# Mutations in a minibinder against a DUF4844 protein

The binder covers a largely helical surface of a DUF4844 domain-containing protein from a Bacteroidales bacterium. Nonpolar side chains fill the middle of this surface, with charged residues and an acidic loop at its edges. The binder, 69 residues long, lays two helices across it. All structures and binding effects described here are computed rather than measured.

Target sequence: MTPEELGTKMGDIAAQAFNFLYDNLVKSPKITANLKKKVKLEREKTFAQLIPLIKQYRTFGEEDATEIRRIMALQYLEGMNGSETEIYELNSVVGTIFEGDDKDFMMDTVSLFMILEFLDEHDDEDSQTLYKHVGLL

Starting binder: SKKEKLEKKLIKIVELHKSAFEYFYEYLDENDDDDEEERRRRRERRIESLDDFYEIALEAIEEREERNQ

Folding the sequences together gives this model.
Amino acid sequence: MTPEELGTKMGDIAAQAFNFLYDNLVKSPKITANLKKKVKLEREKTFAQLIPLIKQYRTFGEEDATEIRRIMALQYLEGMNGSETEIYELNSVVGTIFEGDDKDFMMDTVSLFMILEFLDEHDDEDSQTLYKHVGLL
Amino acid sequence: SKKEKLEKKLIKIVELHKSAFEYFYEYLDENDDDDEEERRRRRERRIESLDDFYEIALEAIEEREERNQ
């Protein structure tokens, strides 16, 4: 893939993940077992598509990698449904999710929010835990 | 304008990501060895990463606007 094609594809995947979380978390304030199962399945689907693309991204030199990140960021922002107000509502729901004690659900949710943070490797233990959870390690 | 809407979205997404990182890493730190310097370094690295994302996305918005003129 070209840098443009790769950035566009990853950006579309990121926007779809964000829209899924918005549709399923903002309108449903109760964290049920069924919701957790849906989020887990979406994370599995998302990262099955995303992991090969991340590995390809990491083969590019810095100039191309910067272009890929720019294209991905713009595609992500344009693909997000909703206004700035609706995005802000999701921020309050994030706190509710993290008040729970379900580490797998938190990692599934965080992974879907923070797809851009998976592009470049971080060596700290917390990042490594998340990479192992989604299958990147 | 379309540019202004994207910029407002960008600000809110960065705020959302910062909140998510703060909650997630605070949760993991409660179960970690209590090296205060290591926790500070991780937090600084995350803030730096999000500032980089903000700048990259802003540049992309401006470049697309220039092409559309």

Each candidate adds mutations to the baseline, the best design so far, and is compared with it.

## K to M at position 9, R to T at position 46

Predicted affinity following these mutations turns out about unchanged. On the binder's first helix, M9 trades lysine's hydrogen bonds to the backbone of target L77 and M80 for wider packing, extending to S83 and E84. On the second, T46 gives up arginine's bonds to target H122, D124 and S127. Gains and losses may cancel, and the baseline stays.

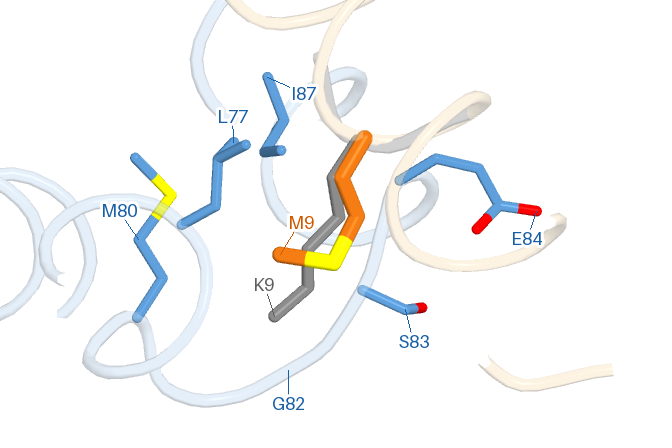
K to M at position 9 near target L77, M80 and I87, with the old side chain gray, the new one orange and target residues blue. Throughout, dashed lines are the polar contacts of just the one model drawn; the text follows the consensus of the predictions, so the two can differ.

## S to R at position 49

Per the model, this mutation probably boosts affinity. Serine, on the second helix, hydrogen-bonds to target E117. Arginine forms salt bridges with both E117 and D124 and lies against H122. A long, positive side chain appears to suit this acidic edge, and R49 is carried forward.

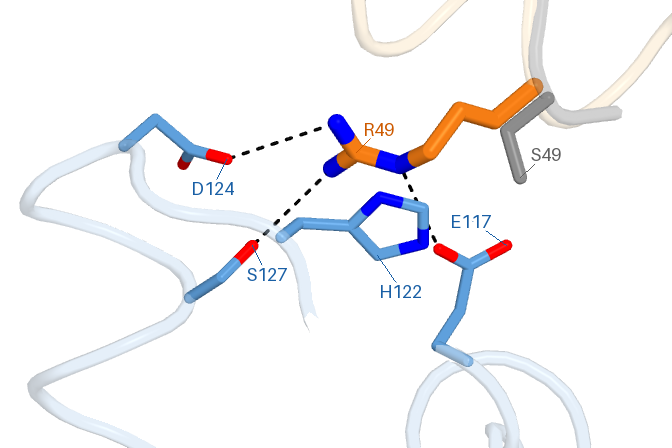
S to R at position 49, with target E117, H122, D124 and S127.

## H to R at position 17, I to P at position 61

Computed affinity following these mutations decreases sharply, and the binder cannot be placed reliably. In the baseline, H17 hydrogen-bonds to the backbone of target F113 and rests on F113 and M114, while I61 only grazes target L74 and L77. Arginine may fit poorly against nonpolar residues, and proline may disrupt the second helix, but the effects cannot be separated. Both are dropped.

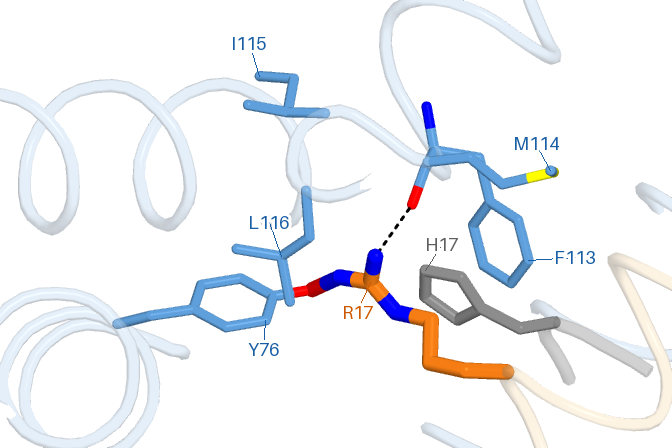
H to R at position 17, near target Y76, F113 and M114.

## L to M at position 16, H to L at position 17

Modelled affinity following this pair turns out lower. M16 keeps leucine's contacts with target L90, N91 and F113 and adds F18. L17 still touches target F113 and M114 but cannot make histidine's hydrogen bond. Farther away, binder E63 loses its salt bridge to target R70. This candidate alone does not show which mutation is responsible, and neither is kept.

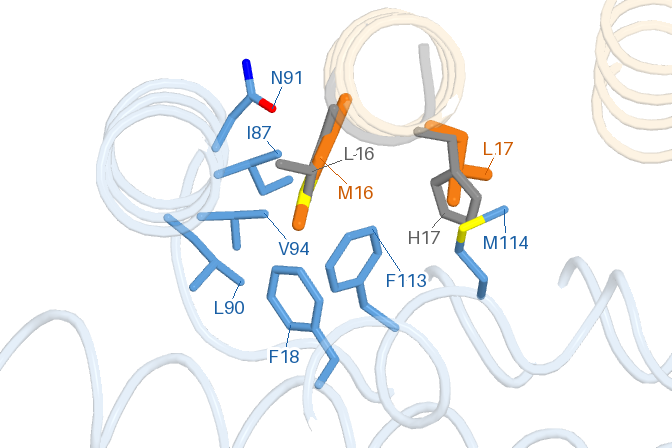
L to M at position 16 and H to L at position 17, among target F18, L90, N91, F113 and M114.

## R to L at position 49, A to V at position 60

Per the model, these mutations probably lower affinity greatly, and no dependable bound arrangement emerges. Leucine cannot reproduce the salt bridges from R49 to target E117 and D124. Valine adds branched bulk where A60 sits against target R70. Either could contribute, and both are discarded.

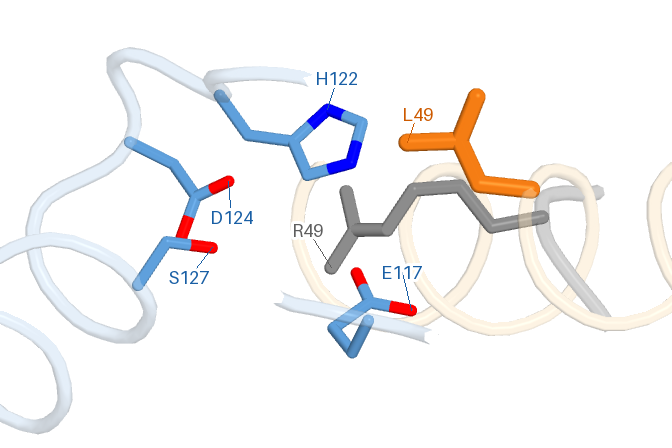
R to L at position 49, with target E117, H122 and D124.

## H to L at position 17

Predicted affinity following this single mutation is roughly maintained. Leucine again preserves the packing on target F113 and M114 without the hydrogen bond, which therefore seems dispensable. The earlier decline with M16 and L17 now points to methionine, alone or in combination. The baseline retains H17.

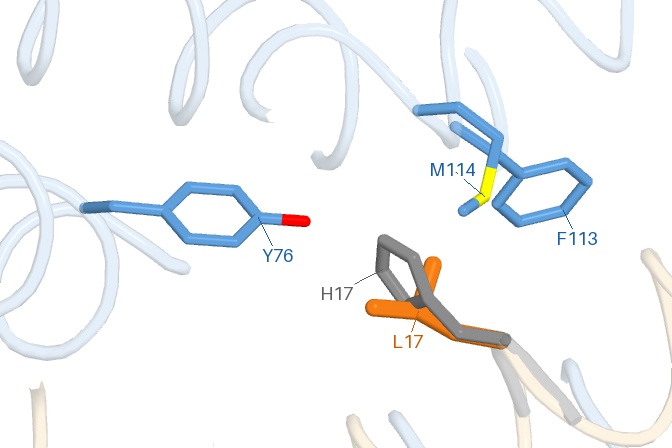
H to L at position 17, with target Y76, F113 and M114.

## K to A at position 12, E to V at position 15

Computed affinity following these first-helix mutations turns out higher. K12 touches target E84, whereas the smaller A12 also meets I87 and Y88. E15 only brushes target N91, while V15 settles against Y88. Binder K9 also gains a hydrogen bond to the backbone of target G82. Compact nonpolar side chains plausibly let the helix seat more closely, though their individual shares are unknown. Both join the baseline.

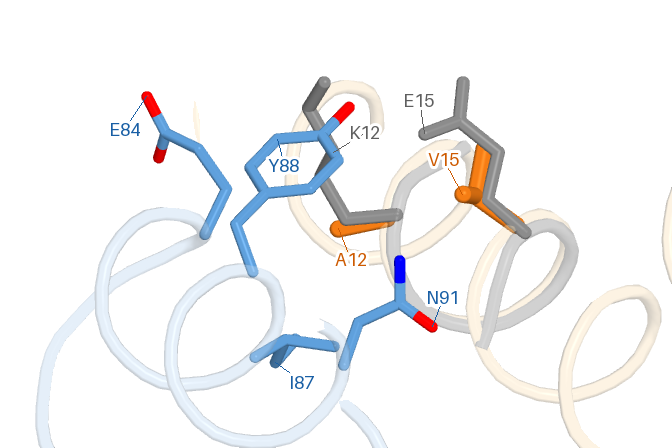
K to A at position 12 and E to V at position 15, with target E84, I87, Y88 and N91.

## Y to M at position 23, D to S at position 33

Per the model, this pair probably does not alter affinity much. M23, on the first helix, covers target V94, G95 and F98 just as tyrosine does, suggesting that an aromatic ring is optional. Position 33, in the binder's loop, makes no lasting target contact with either residue. Neither mutation is adopted.

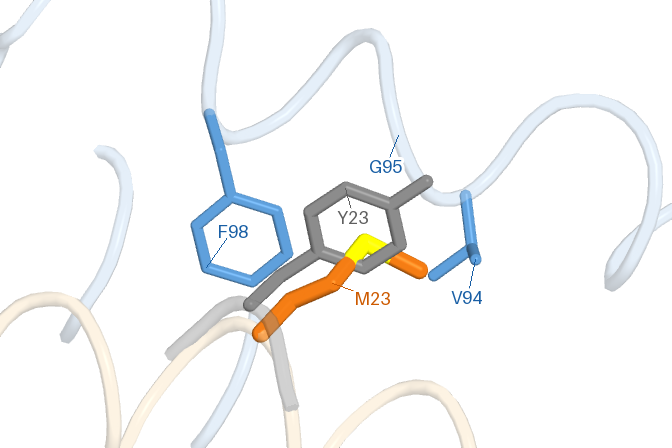
Y to M at position 23, against target V94, G95 and F98.

## E to Q at position 59

Modelled affinity following this mutation holds about level with the baseline. Neutral glutamine loses the salt bridge from the second helix to target R70, while binder R46 regains one with target D126. The lost pair may contribute little, or the new one may offset it. E59 stays.

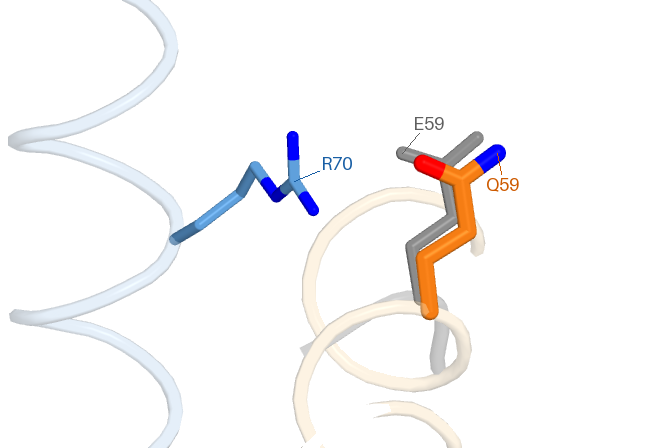
E to Q at position 59, beside target R70.

## L to V at position 28, D to T at position 32

Predicted affinity following these mutations turns out higher. V28, late in the first helix, touches target D126 as leucine does. In the binder's loop, T32 rests on target E125, where aspartate has no steady contact. Nearby, binder R45 gains a salt bridge to target D124, while R49 loses its bridge to E117. Removing negative charge beside the acidic loop is a plausible cause, but neither mutation is tested alone. Both are carried forward.

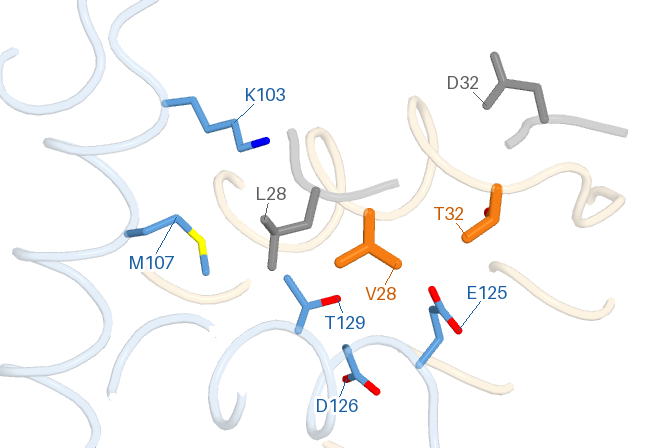
L to V at position 28 and D to T at position 32, near target E125, D126 and T129.

## I to L at position 56, A to R at position 60

Per the model, these second-helix mutations probably lower affinity by a large margin. L56 keeps contact with target R70 but exchanges R69 for T66. R60 reaches target I71 and L74, yet brings positive charge close to R70, where alanine packs without repulsion. Binder R45 and R49 also lose their bridges to target D124. Like charges and crowding are likely causes, and the baseline stands.

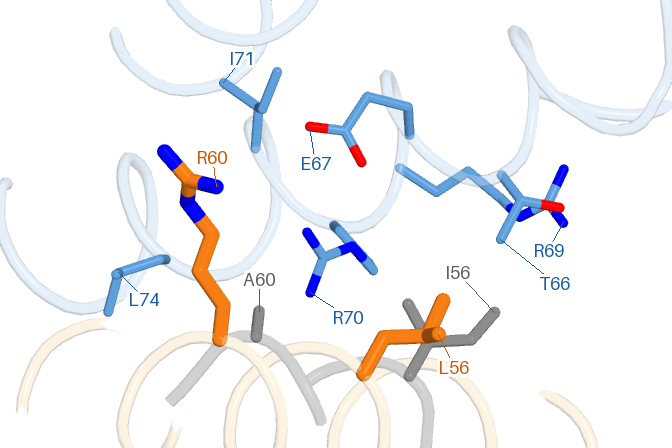
A to R at position 60 and I to L at position 56, near target T66, R69, R70 and L74.

## L to I at position 16, Y to M at position 23

Computed affinity following this pair decreases steeply. I16 keeps target I87, N91 and F113 but trades L90 for Y88. M23 retains tyrosine's contacts and was tolerated on an earlier baseline, so isoleucine is the likelier cause. Given the methionine result at position 16, this site appears to favor leucine's particular shape. Neither mutation is kept.

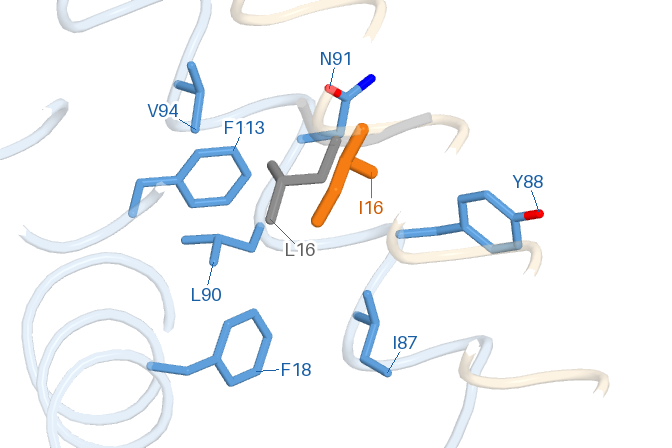
L to I at position 16, among target I87, Y88, L90, N91 and F113.

## S to L at position 19, I to E at position 56

Modelled affinity following these mutations turns out essentially unchanged. On the first helix, L19 replaces serine's hydrogen bond to target N91 with packing on N91 and V94. E56 lies along target R69 and R70, as isoleucine does, and adds a salt bridge to R69. The new contacts bring no evident net gain, so the baseline remains.

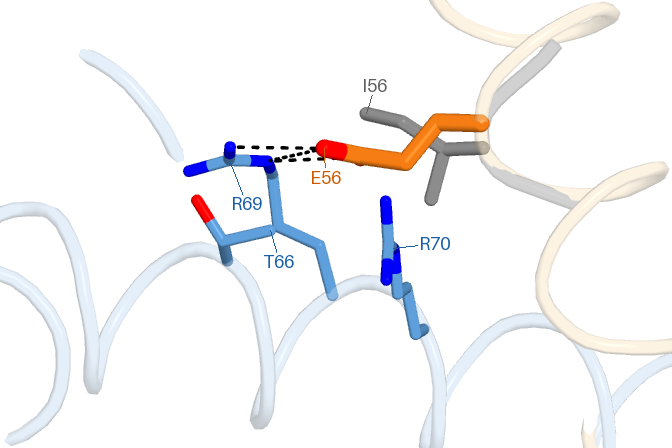
I to E at position 56, with target T66, R69 and R70.

## A to E at position 57, E to M at position 63

Per the model, this second-helix pair probably lowers affinity. E57 presses on target A73 and L77, which alanine scarcely reaches, and M63 makes fuller contact with target R70 than glutamate does. However, binder L10 loses target L77, and H17 loses its hydrogen bond. A carboxylate against nonpolar surface may be the problem, though it is not isolated. Both mutations are dropped.

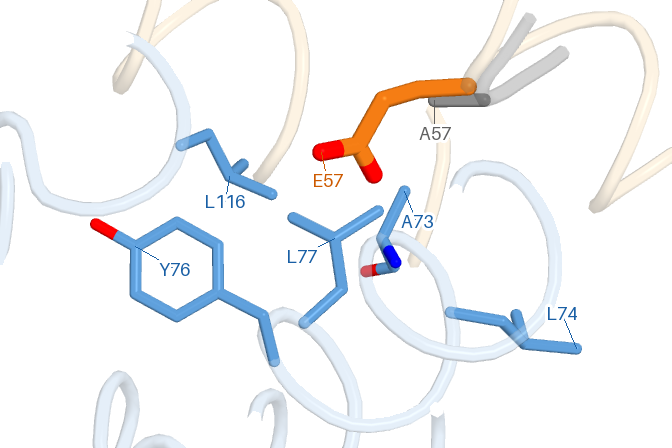
A to E at position 57, near target A73, L74 and L77.

## D to E at position 52

Predicted affinity following this mutation is broadly maintained. Neither acid makes steady contact with the target from this second-helix position, which is consistent with the extra length having little effect. D52 is retained.

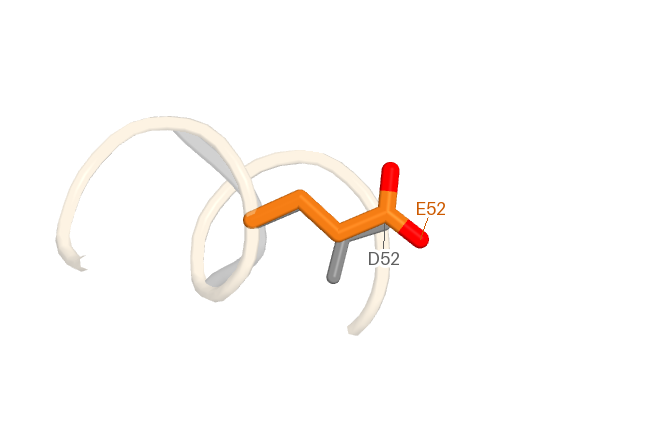
D to E at position 52, with no target residue close enough to be drawn.

## I to L at position 56, R to L at position 64

Computed affinity following these mutations turns out about the same. L56 matches isoleucine's contacts with target R69 and R70. L64 keeps arginine's packing on target L74 but forfeits the salt bridge to E78. Since L56 is tolerated here, R60 becomes the likelier source of the earlier large decline. Neither mutation is adopted.

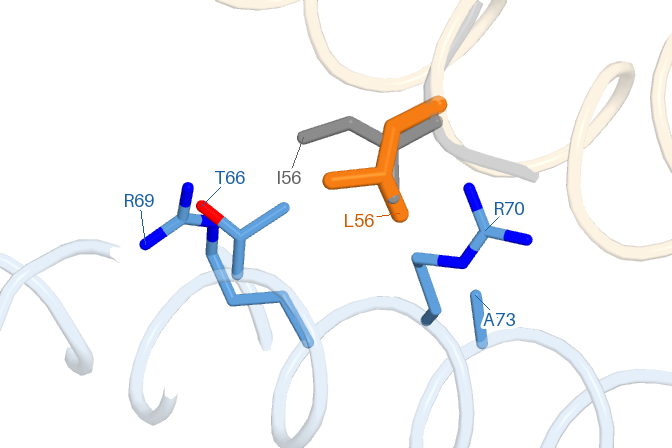
I to L at position 56, with target T66, R69, R70 and A73.

## The best design

The best design carries A12, V15, V28, T32 and R49. It is predicted to bind far better than the starting binder, and its interface is modelled with confidence.

Final binder: SKKEKLEKKLIAIVVLHKSAFEYFYEYVDENTDDDEEERRRRRERRIERLDDFYEIALEAIEEREERNQ

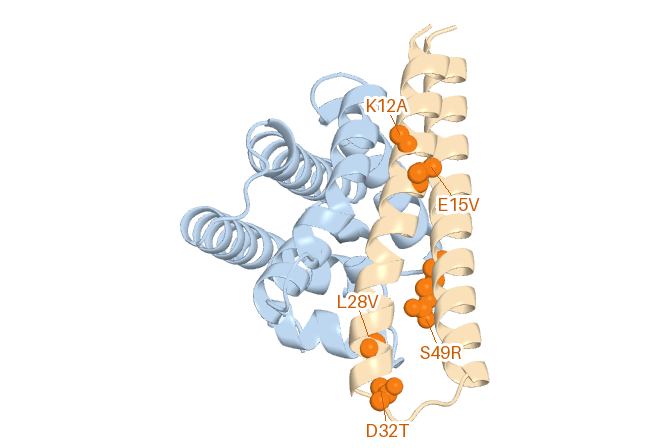
The final complex, with the target pale blue, the binder pale orange and side chains that differ from the start as orange spheres.

## What the predictions favor

Along the first helix, the predictions favor close nonpolar packing: leucine at position 16 against target I87, L90 and F113, and compact residues at 12 and 15 beside target Y88. Position 17 accepts histidine or leucine, and 23 accepts tyrosine or methionine. Binder I13, F24, Y27 and F53 also pack on the target, but are never varied.

Around target D124, E125 and D126, the favored binder is positive or neutral, with arginine at 49, supported by R45 and R46, and the uncharged pair V28 and T32. Near target R69 and R70, position 56 tolerates isoleucine, leucine or glutamate, and the salt bridges from positions 59 and 64 appear optional.

Candidates with other residues at 16, larger residues at 60, glutamate at 57 or proline at 61 all have weaker predicted binding. These are the changes to avoid, with the caveat that each appears alongside a second mutation.